A leucine on one of the target's helices sits among aromatic side chains from the binder, and a few turns along, the same helix presents a patch of charged residues. The target is a nucleotidyltransferase domain-containing protein from an unclassified Marinobacterium, and the binder is a nanobody. Nothing here is measured: the structures are predicted, and every effect on binding is a computed judgment of the modelled interface.

Target sequence: MPELSIESLSLSEAELNTVKKILAAEVPNISVLAFGSRVKGNPRKYSDLDLALLTHTPLSLSETARLKDAFDSSNLVWPVDITDWATTSERFRAIINENFVRIQ

Starting nanobody: EVQVVESGGGLVQPGGSLRLSCAASGFSLASSKALLGWYRQAPGNQHERVAIIKPDGRYQYPDSVKGRFTISRDNAKNTGYLQMNSLKSEDTAVYYCAAPDEDMSDDFYWGQGTQVTVSS

Predicted complex (target, then binder):
Amino acid sequence: MPELSIESLSLSEAELNTVKKILAAEVPNISVLAFGSRVKGNPRKYSDLDLALLTHTPLSLSETARLKDAFDSSNLVWPVDITDWATTSERFRAIINENFVRIQ
Amino acid sequence: EVQVVESGGGLVQPGGSLRLSCAASGFSLASSKALLGWYRQAPGNQHERVAIIKPDGRYQYPDSVKGRFTISRDNAKNTGYLQMNSLKSEDTAVYYCAAPDEDMSDDFYWGQGTQVTVSS
């Protein structure tokens, strides 16, 4: 699997630290990959940050709501899209695995 | 004692409309920091947030429902609403409302959900 270095992720250091803090607080035991345009190097200014949470069972409603609320309450100016690995198709998993950066 | 109850779901044809209600009891929706959200889950899918009243009072919707769904709140009735217009088959799901826990726990109250089925 072609894992890219953290320097490949199109986020400022401050933005990355905000994302890491939220993930560590809300889903500390779940591995997280970034993928999509911010990894491939072609983001628009306000492009979503795409995160895949490597769940074994789907996130609960409580976990989903807390995570969405934490990102909405942050100073990030772009949306964070959450992909729940446990409900993700094999085809989409393969697309994610083509180019990703591990954040957690 | 503290609960929310979702209602208003049902079977509707594509292009139809439904209005969901979220009746709160044991706490006040007006006293929360303006977090009232609607989530949905179809079988085999993750939970998706489809509407929220943000802490600053503004509304937010994902692109999948923007322009079709409207969240609102009636503080006198302690009730939240989701107006769903131009319904599509992909809107079929169980819908849940979520309100913040009044305690400092960073958790939410949920109901049992209300089923929305969009089928001809």

Numbering runs sequentially along each chain, without an antibody scheme. The nanobody engages largely through its framework: Tyr39, His47, Tyr96 and Trp110 surround that leucine, target Leu61. Binder Gln46 hydrogen-bonds to a target strand, and binder Arg49 pairs with target Asp72. Each variant is built on the baseline, the best design so far, and all mutations are in the binder.

The first variant has glycine in place of Lys33, a CDR1 residue with no lasting contact, and proline in place of Asp106, which grazes target Arg66 from CDR3. It is strongly disfavored by the calculation. No reliable pose emerges, perhaps because both mutations change the shapes a loop can adopt.

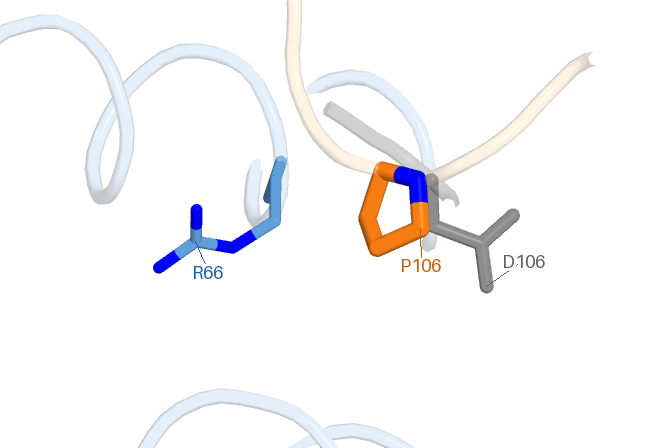
Proline in place of Asp106, overlaid on the earlier pose, with the old side chain gray, the new one orange and target Arg66 blue. These views use one predicted model apiece and draw its polar contacts as dashes; only those that persist from model to model count as bonds in the text.

Next come asparagine in place of Asp107, which forms a salt bridge with target Arg66, and tyrosine in place of Phe108, which lies against target Ala65, Arg66 and Asp69. Predicted affinity rises, and both CDR3 mutations enter the baseline. Asn107 gives up the bridge, but Tyr108 keeps the ring's packing and hydrogen-bonds to Asp69, which also pairs with binder Arg49. Fuller engagement of this carboxylate probably explains the gain, though neither mutation is tested alone.

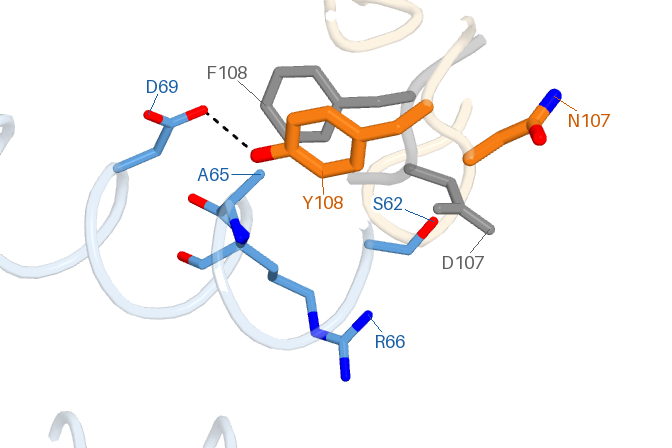
Tyrosine in place of Phe108 and asparagine in place of Asp107, beside target Ser62, Ala65, Arg66 and Asp69.

Binder Leu35 in CDR1 rests on target Asp69, and binder Lys54 in CDR2 on target Asp72. Histidine in place of Leu35 with phenylalanine in place of Lys54 is predicted to impair binding severely. The nanobody cannot be placed with confidence; rings may suit this acidic patch less than flexible side chains do.

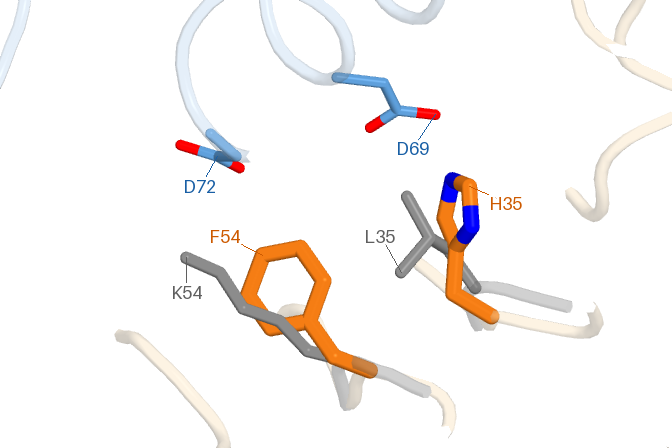
Phenylalanine in place of Lys54 and histidine in place of Leu35, overlaid on the earlier pose near target Asp69 and Asp72.

Serine in place of Asp106, at the edge of target Arg66, is paired with glutamine in place of Tyr108, the hydrogen-bond partner of target Asp69. The variant underperforms badly in silico and has no dependable pose. Glutamine can donate a hydrogen bond, but presumably cannot replace the ring's flat packing surface.

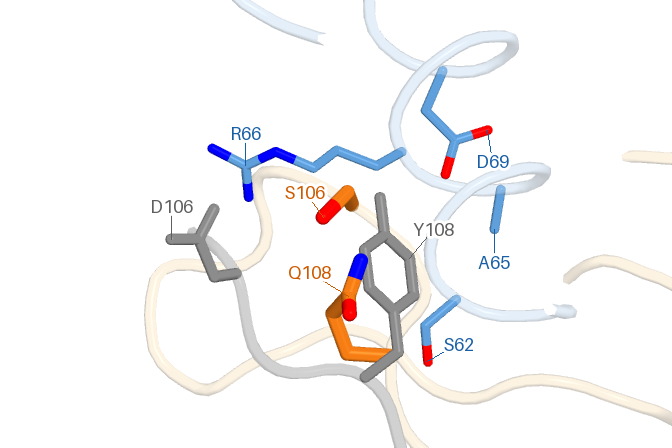
Glutamine in place of Tyr108 and serine in place of Asp106, with target Ser62, Ala65, Arg66 and Asp69.

Another variant puts tyrosine in place of Lys54 and histidine in place of Tyr108, changing the neighbors of target Asp72 and Asp69 respectively. Predicted affinity falls steeply, and the docking is uncertain. The lost charge, the shorter aromatic side chain, or both could be responsible.

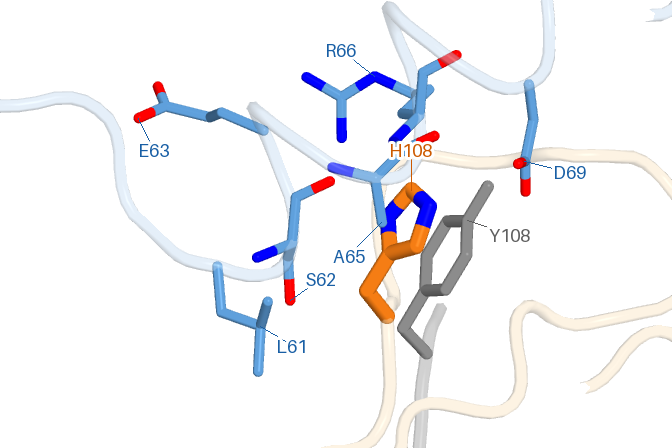
Histidine in place of Tyr108, superimposed on the earlier pose near target residues including Ala65, Arg66 and Asp69.

Tyrosine in place of Lys54, over target Asp72, now comes with serine in place of Ala30, which has no regular target partner. The calculation heavily disfavors the pair and settles on no trustworthy pose. Since Tyr108 is intact and the serine mutation is mild, suspicion falls on replacing the lysine.

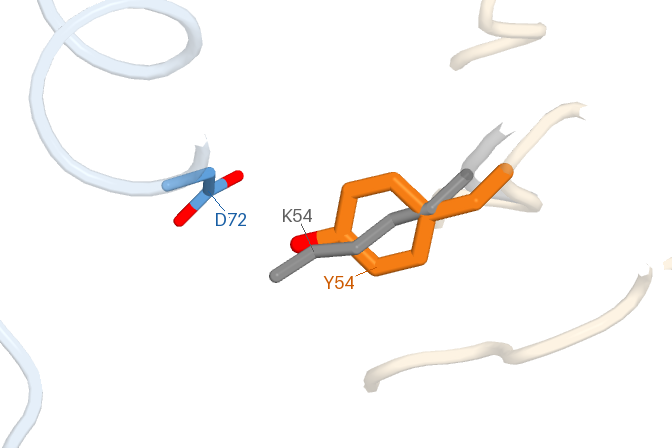
Tyrosine in place of Lys54, overlaid on the earlier pose beside target Asp72.

Consider leucine in place of Met104, aspartate in place of Asn107 and phenylalanine in place of Tyr108. Of the old residues, only the tyrosine holds the target helix steadily. This variant underperforms in silico. Phe108 still packs there and binder Tyr39 gains contact with target Thr64, but Asp107 merely brushes target Ser62 and Arg66. Target Asp69 loses both the tyrosine's hydrogen bond and its bridge to binder Arg49, the likely cost.

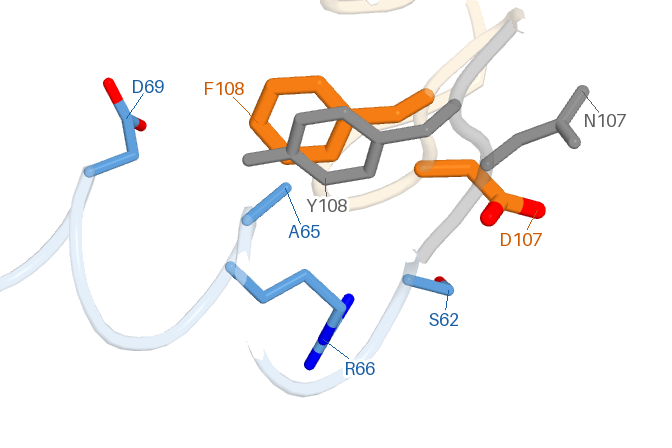
Phenylalanine in place of Tyr108 and aspartate in place of Asn107, facing target Ser62, Ala65, Arg66 and Asp69.

Tyrosine in place of Leu35 and methionine in place of Tyr108 both alter side chains lying against target Asp69. Predicted affinity drops sharply, with no credible pose. Crowding at position 35 and loss of the phenol ring at 108 are plausible causes.

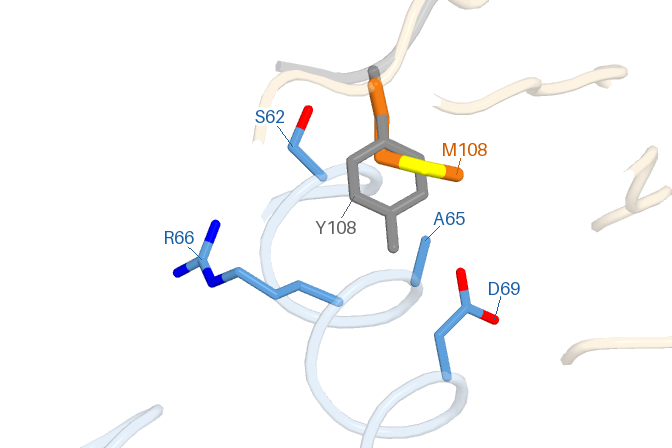
Methionine in place of Tyr108, set onto the earlier pose with target Ser62, Ala65, Arg66 and Asp69.

The next variant carries tryptophan in place of Leu35, leucine in place of Ile52 and isoleucine in place of Pro100. Leu35 leans on target Asp69, Ile52 just reaches it, and Pro100 has no stable contact. The combination is strongly disfavored by the calculation. Its placement is unresolved; the bulky indole may not fit, or CDR3 may change shape.

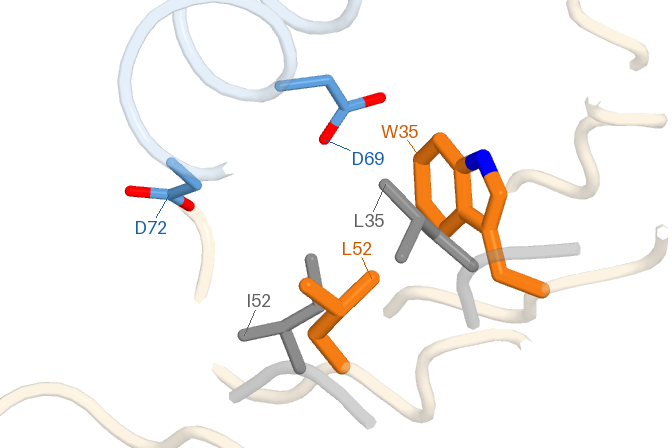
Tryptophan in place of Leu35 and leucine in place of Ile52, near target Asp69 and Asp72.

Tyrosine in place of Lys54, which meets target Asp72, is combined with phenylalanine in place of Tyr108, which bonds to target Asp69. Together they are predicted to impair binding. The nanobody docks differently: its Tyr54 lies on target Tyr46 and hydrogen-bonds to the backbone of target Val77, while its Phe108 meets target Asn75. Losing both charge and hydroxyl may leave less to hold it at the acidic patch.

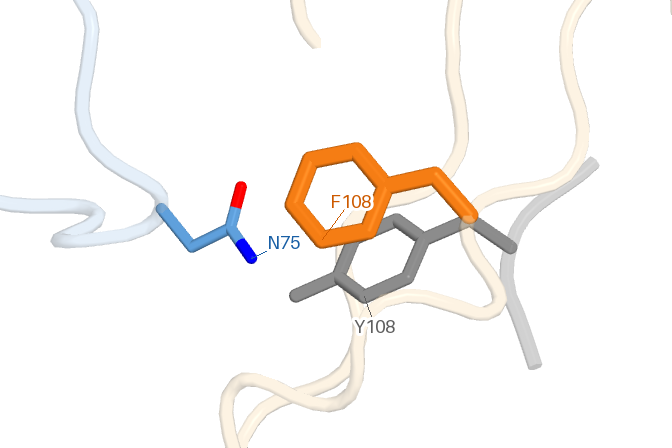
Phenylalanine in place of Tyr108 near target Asn75, with the old binder overlaid on the new pose.

Within CDR3, take glutamate in place of Ser105, glutamine in place of Asp106 and tryptophan in place of Tyr108. The serine has no steady partner, the aspartate skims target Arg66, and the tyrosine covers target Ala65, Arg66 and Asp69. The variant underperforms by a wide margin in silico, with no reliable pose. An aromatic ring alone may not suffice at 108, although the other mutations could contribute.

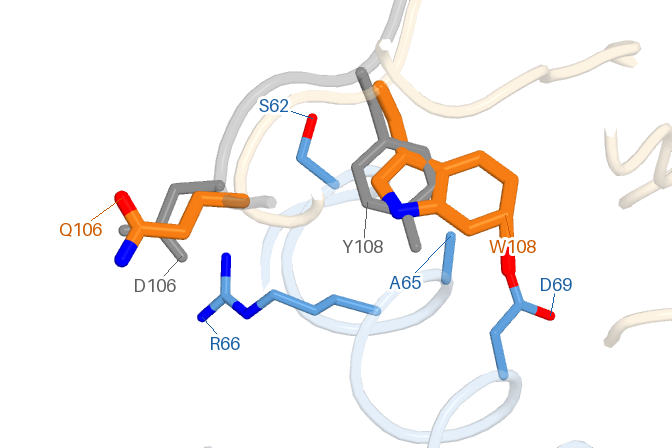
Tryptophan in place of Tyr108 and glutamine in place of Asp106, with target Ser62, Ala65, Arg66 and Asp69.

Leucine in place of Ile52, which lightly touches target Asp69, accompanies arginine in place of Ser105, which makes no lasting contact. Predicted affinity is essentially unchanged, and the baseline stays. Leu52 grazes target Asp72, Arg105 grazes target Arg66, and binder Lys54 stops packing against Asp72. Both mutated positions seem peripheral.

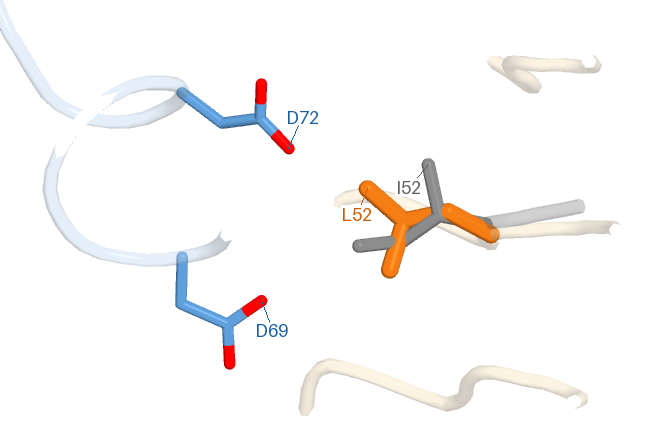
Leucine in place of Ile52, beside target Asp69 and Asp72.

Glycine in place of Lys33, which lacks a steady contact, joins tyrosine in place of Lys54 and phenylalanine in place of Tyr108, the partners of target Asp72 and Asp69. The set is disfavored by the calculation. With the pose uncertain, contacts cannot explain the result, though it agrees with earlier replacements at 54 and 108.

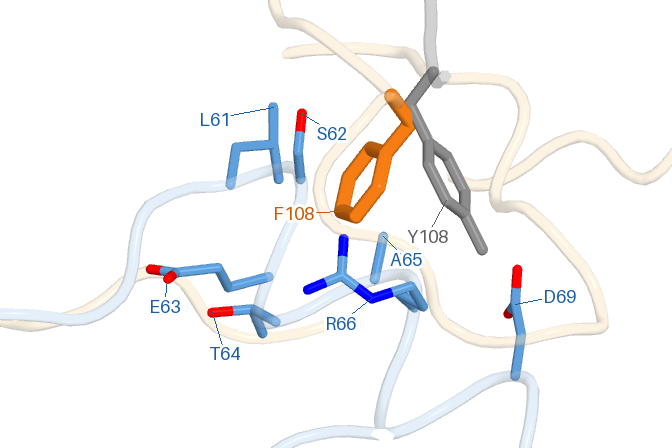
Phenylalanine in place of Tyr108, overlaid on the earlier pose near target Leu61 through Arg66 and Asp69.

Now take glycine in place of Pro55, leucine in place of Gln60 and lysine in place of Pro100. Neither proline contacts the target consistently, and Gln60 only brushes target Asp72. The variant is predicted to improve binding greatly and becomes the baseline with all three mutations.

Lys100 forms a salt bridge with target Asp69, and binder Lys54 now bridges to both Asp69 and Asp72. Gly55 and Leu60 add no contacts, while binder Arg49 loses its bridge to Asp69 and sits near the like charge of target Lys68. Better charge pairing at the aspartates probably outweighs this, but the CDR2 mutations may help position Lys54, so Lys100 cannot take sole credit.

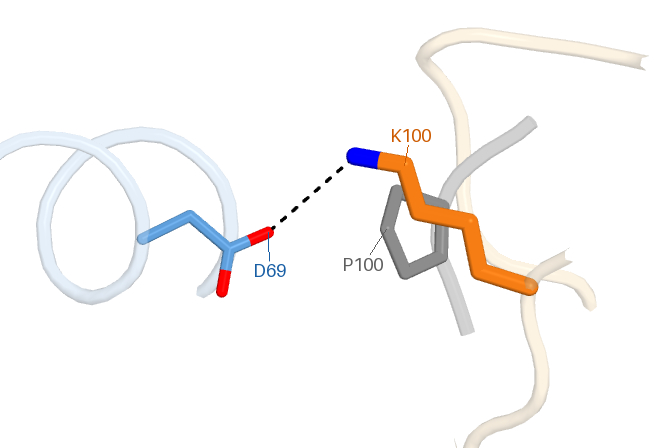
Lysine in place of Pro100, next to target Asp69.

Arginine in place of Lys100, the salt-bridge partner of target Asp69, is tried with aspartate in place of Asn107, which has no regular contact. Predicted affinity falls a long way. The pose shifts, and neither new residue engages the target steadily. Arginine's broader tip may fit poorly, or the added acid may offset the positive charge.

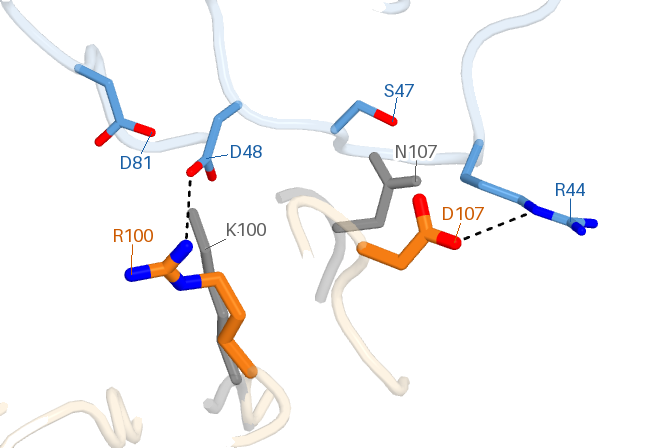
Arginine in place of Lys100 and aspartate in place of Asn107, with the old binder overlaid on the new pose and target Arg44, Ser47, Asp48 and Asp81 drawn.

A further variant has asparagine in place of Lys54, tyrosine in place of Asn107 and lysine in place of Tyr108. Lys54 bridges target Asp69 and Asp72, Asn107 has no fixed partner, and Tyr108 contacts target Ala65 and Asp69. It greatly underperforms in silico and yields no convincing pose. A new lysine apparently cannot make up for the original one and the ring.

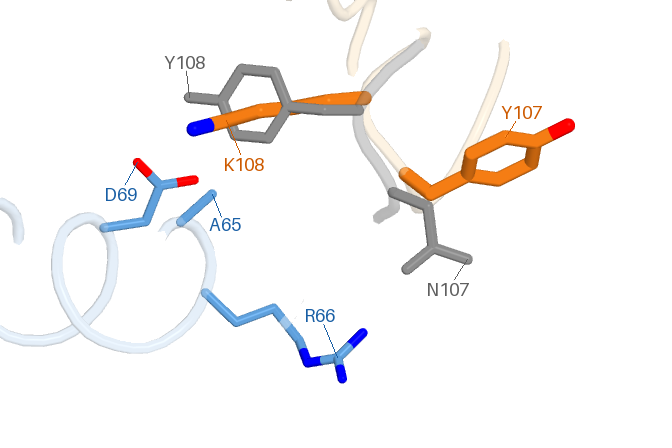
Lysine in place of Tyr108 and tyrosine in place of Asn107, overlaid on the earlier pose by target Ala65, Arg66 and Asp69.

The best design overall carries Gly55, Leu60, Lys100, Asn107 and Tyr108. It far outperforms the starting nanobody in silico, although confidence in its modelled interface is only moderate.

Final sequence: EVQVVESGGGLVQPGGSLRLSCAASGFSLASSKALLGWYRQAPGNQHERVAIIKGDGRYLYPDSVKGRFTISRDNAKNTGYLQMNSLKSEDTAVYYCAAKDEDMSDNYYWGQGTQVTVSS

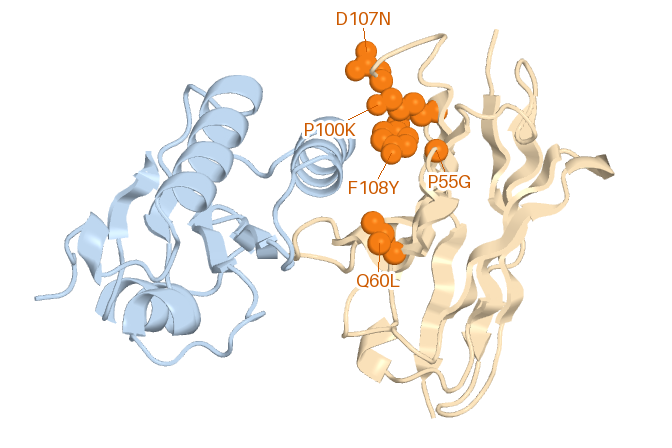
The whole final complex, with the target pale blue, the binder pale orange and side chains that differ from the start as orange spheres.

The predictions favor a binder that covers the helix's nonpolar part and answers its acids. Binder Tyr39, His47, Tyr96 and Trp110 supply rings around target Leu61, and binder Gln46 hydrogen-bonds to the backbone of target Ile82 and Asp84. These positions are never varied, so the case for them rests on modelled contacts.

At target Asp69 and Asp72, the predictions favor lysines at binder positions 54 and 100, supported by the binder's Arg49 and Arg58 at Asp72. At binder position 108 they favor tyrosine, which both packs against target Ala65 and hydrogen-bonds to Asp69. They disfavor variants that replace Lys54 or Tyr108, put a ring at 35, change Asp106, or combine Arg100 with Asp107. Each of these cautions comes from mutations made in combination.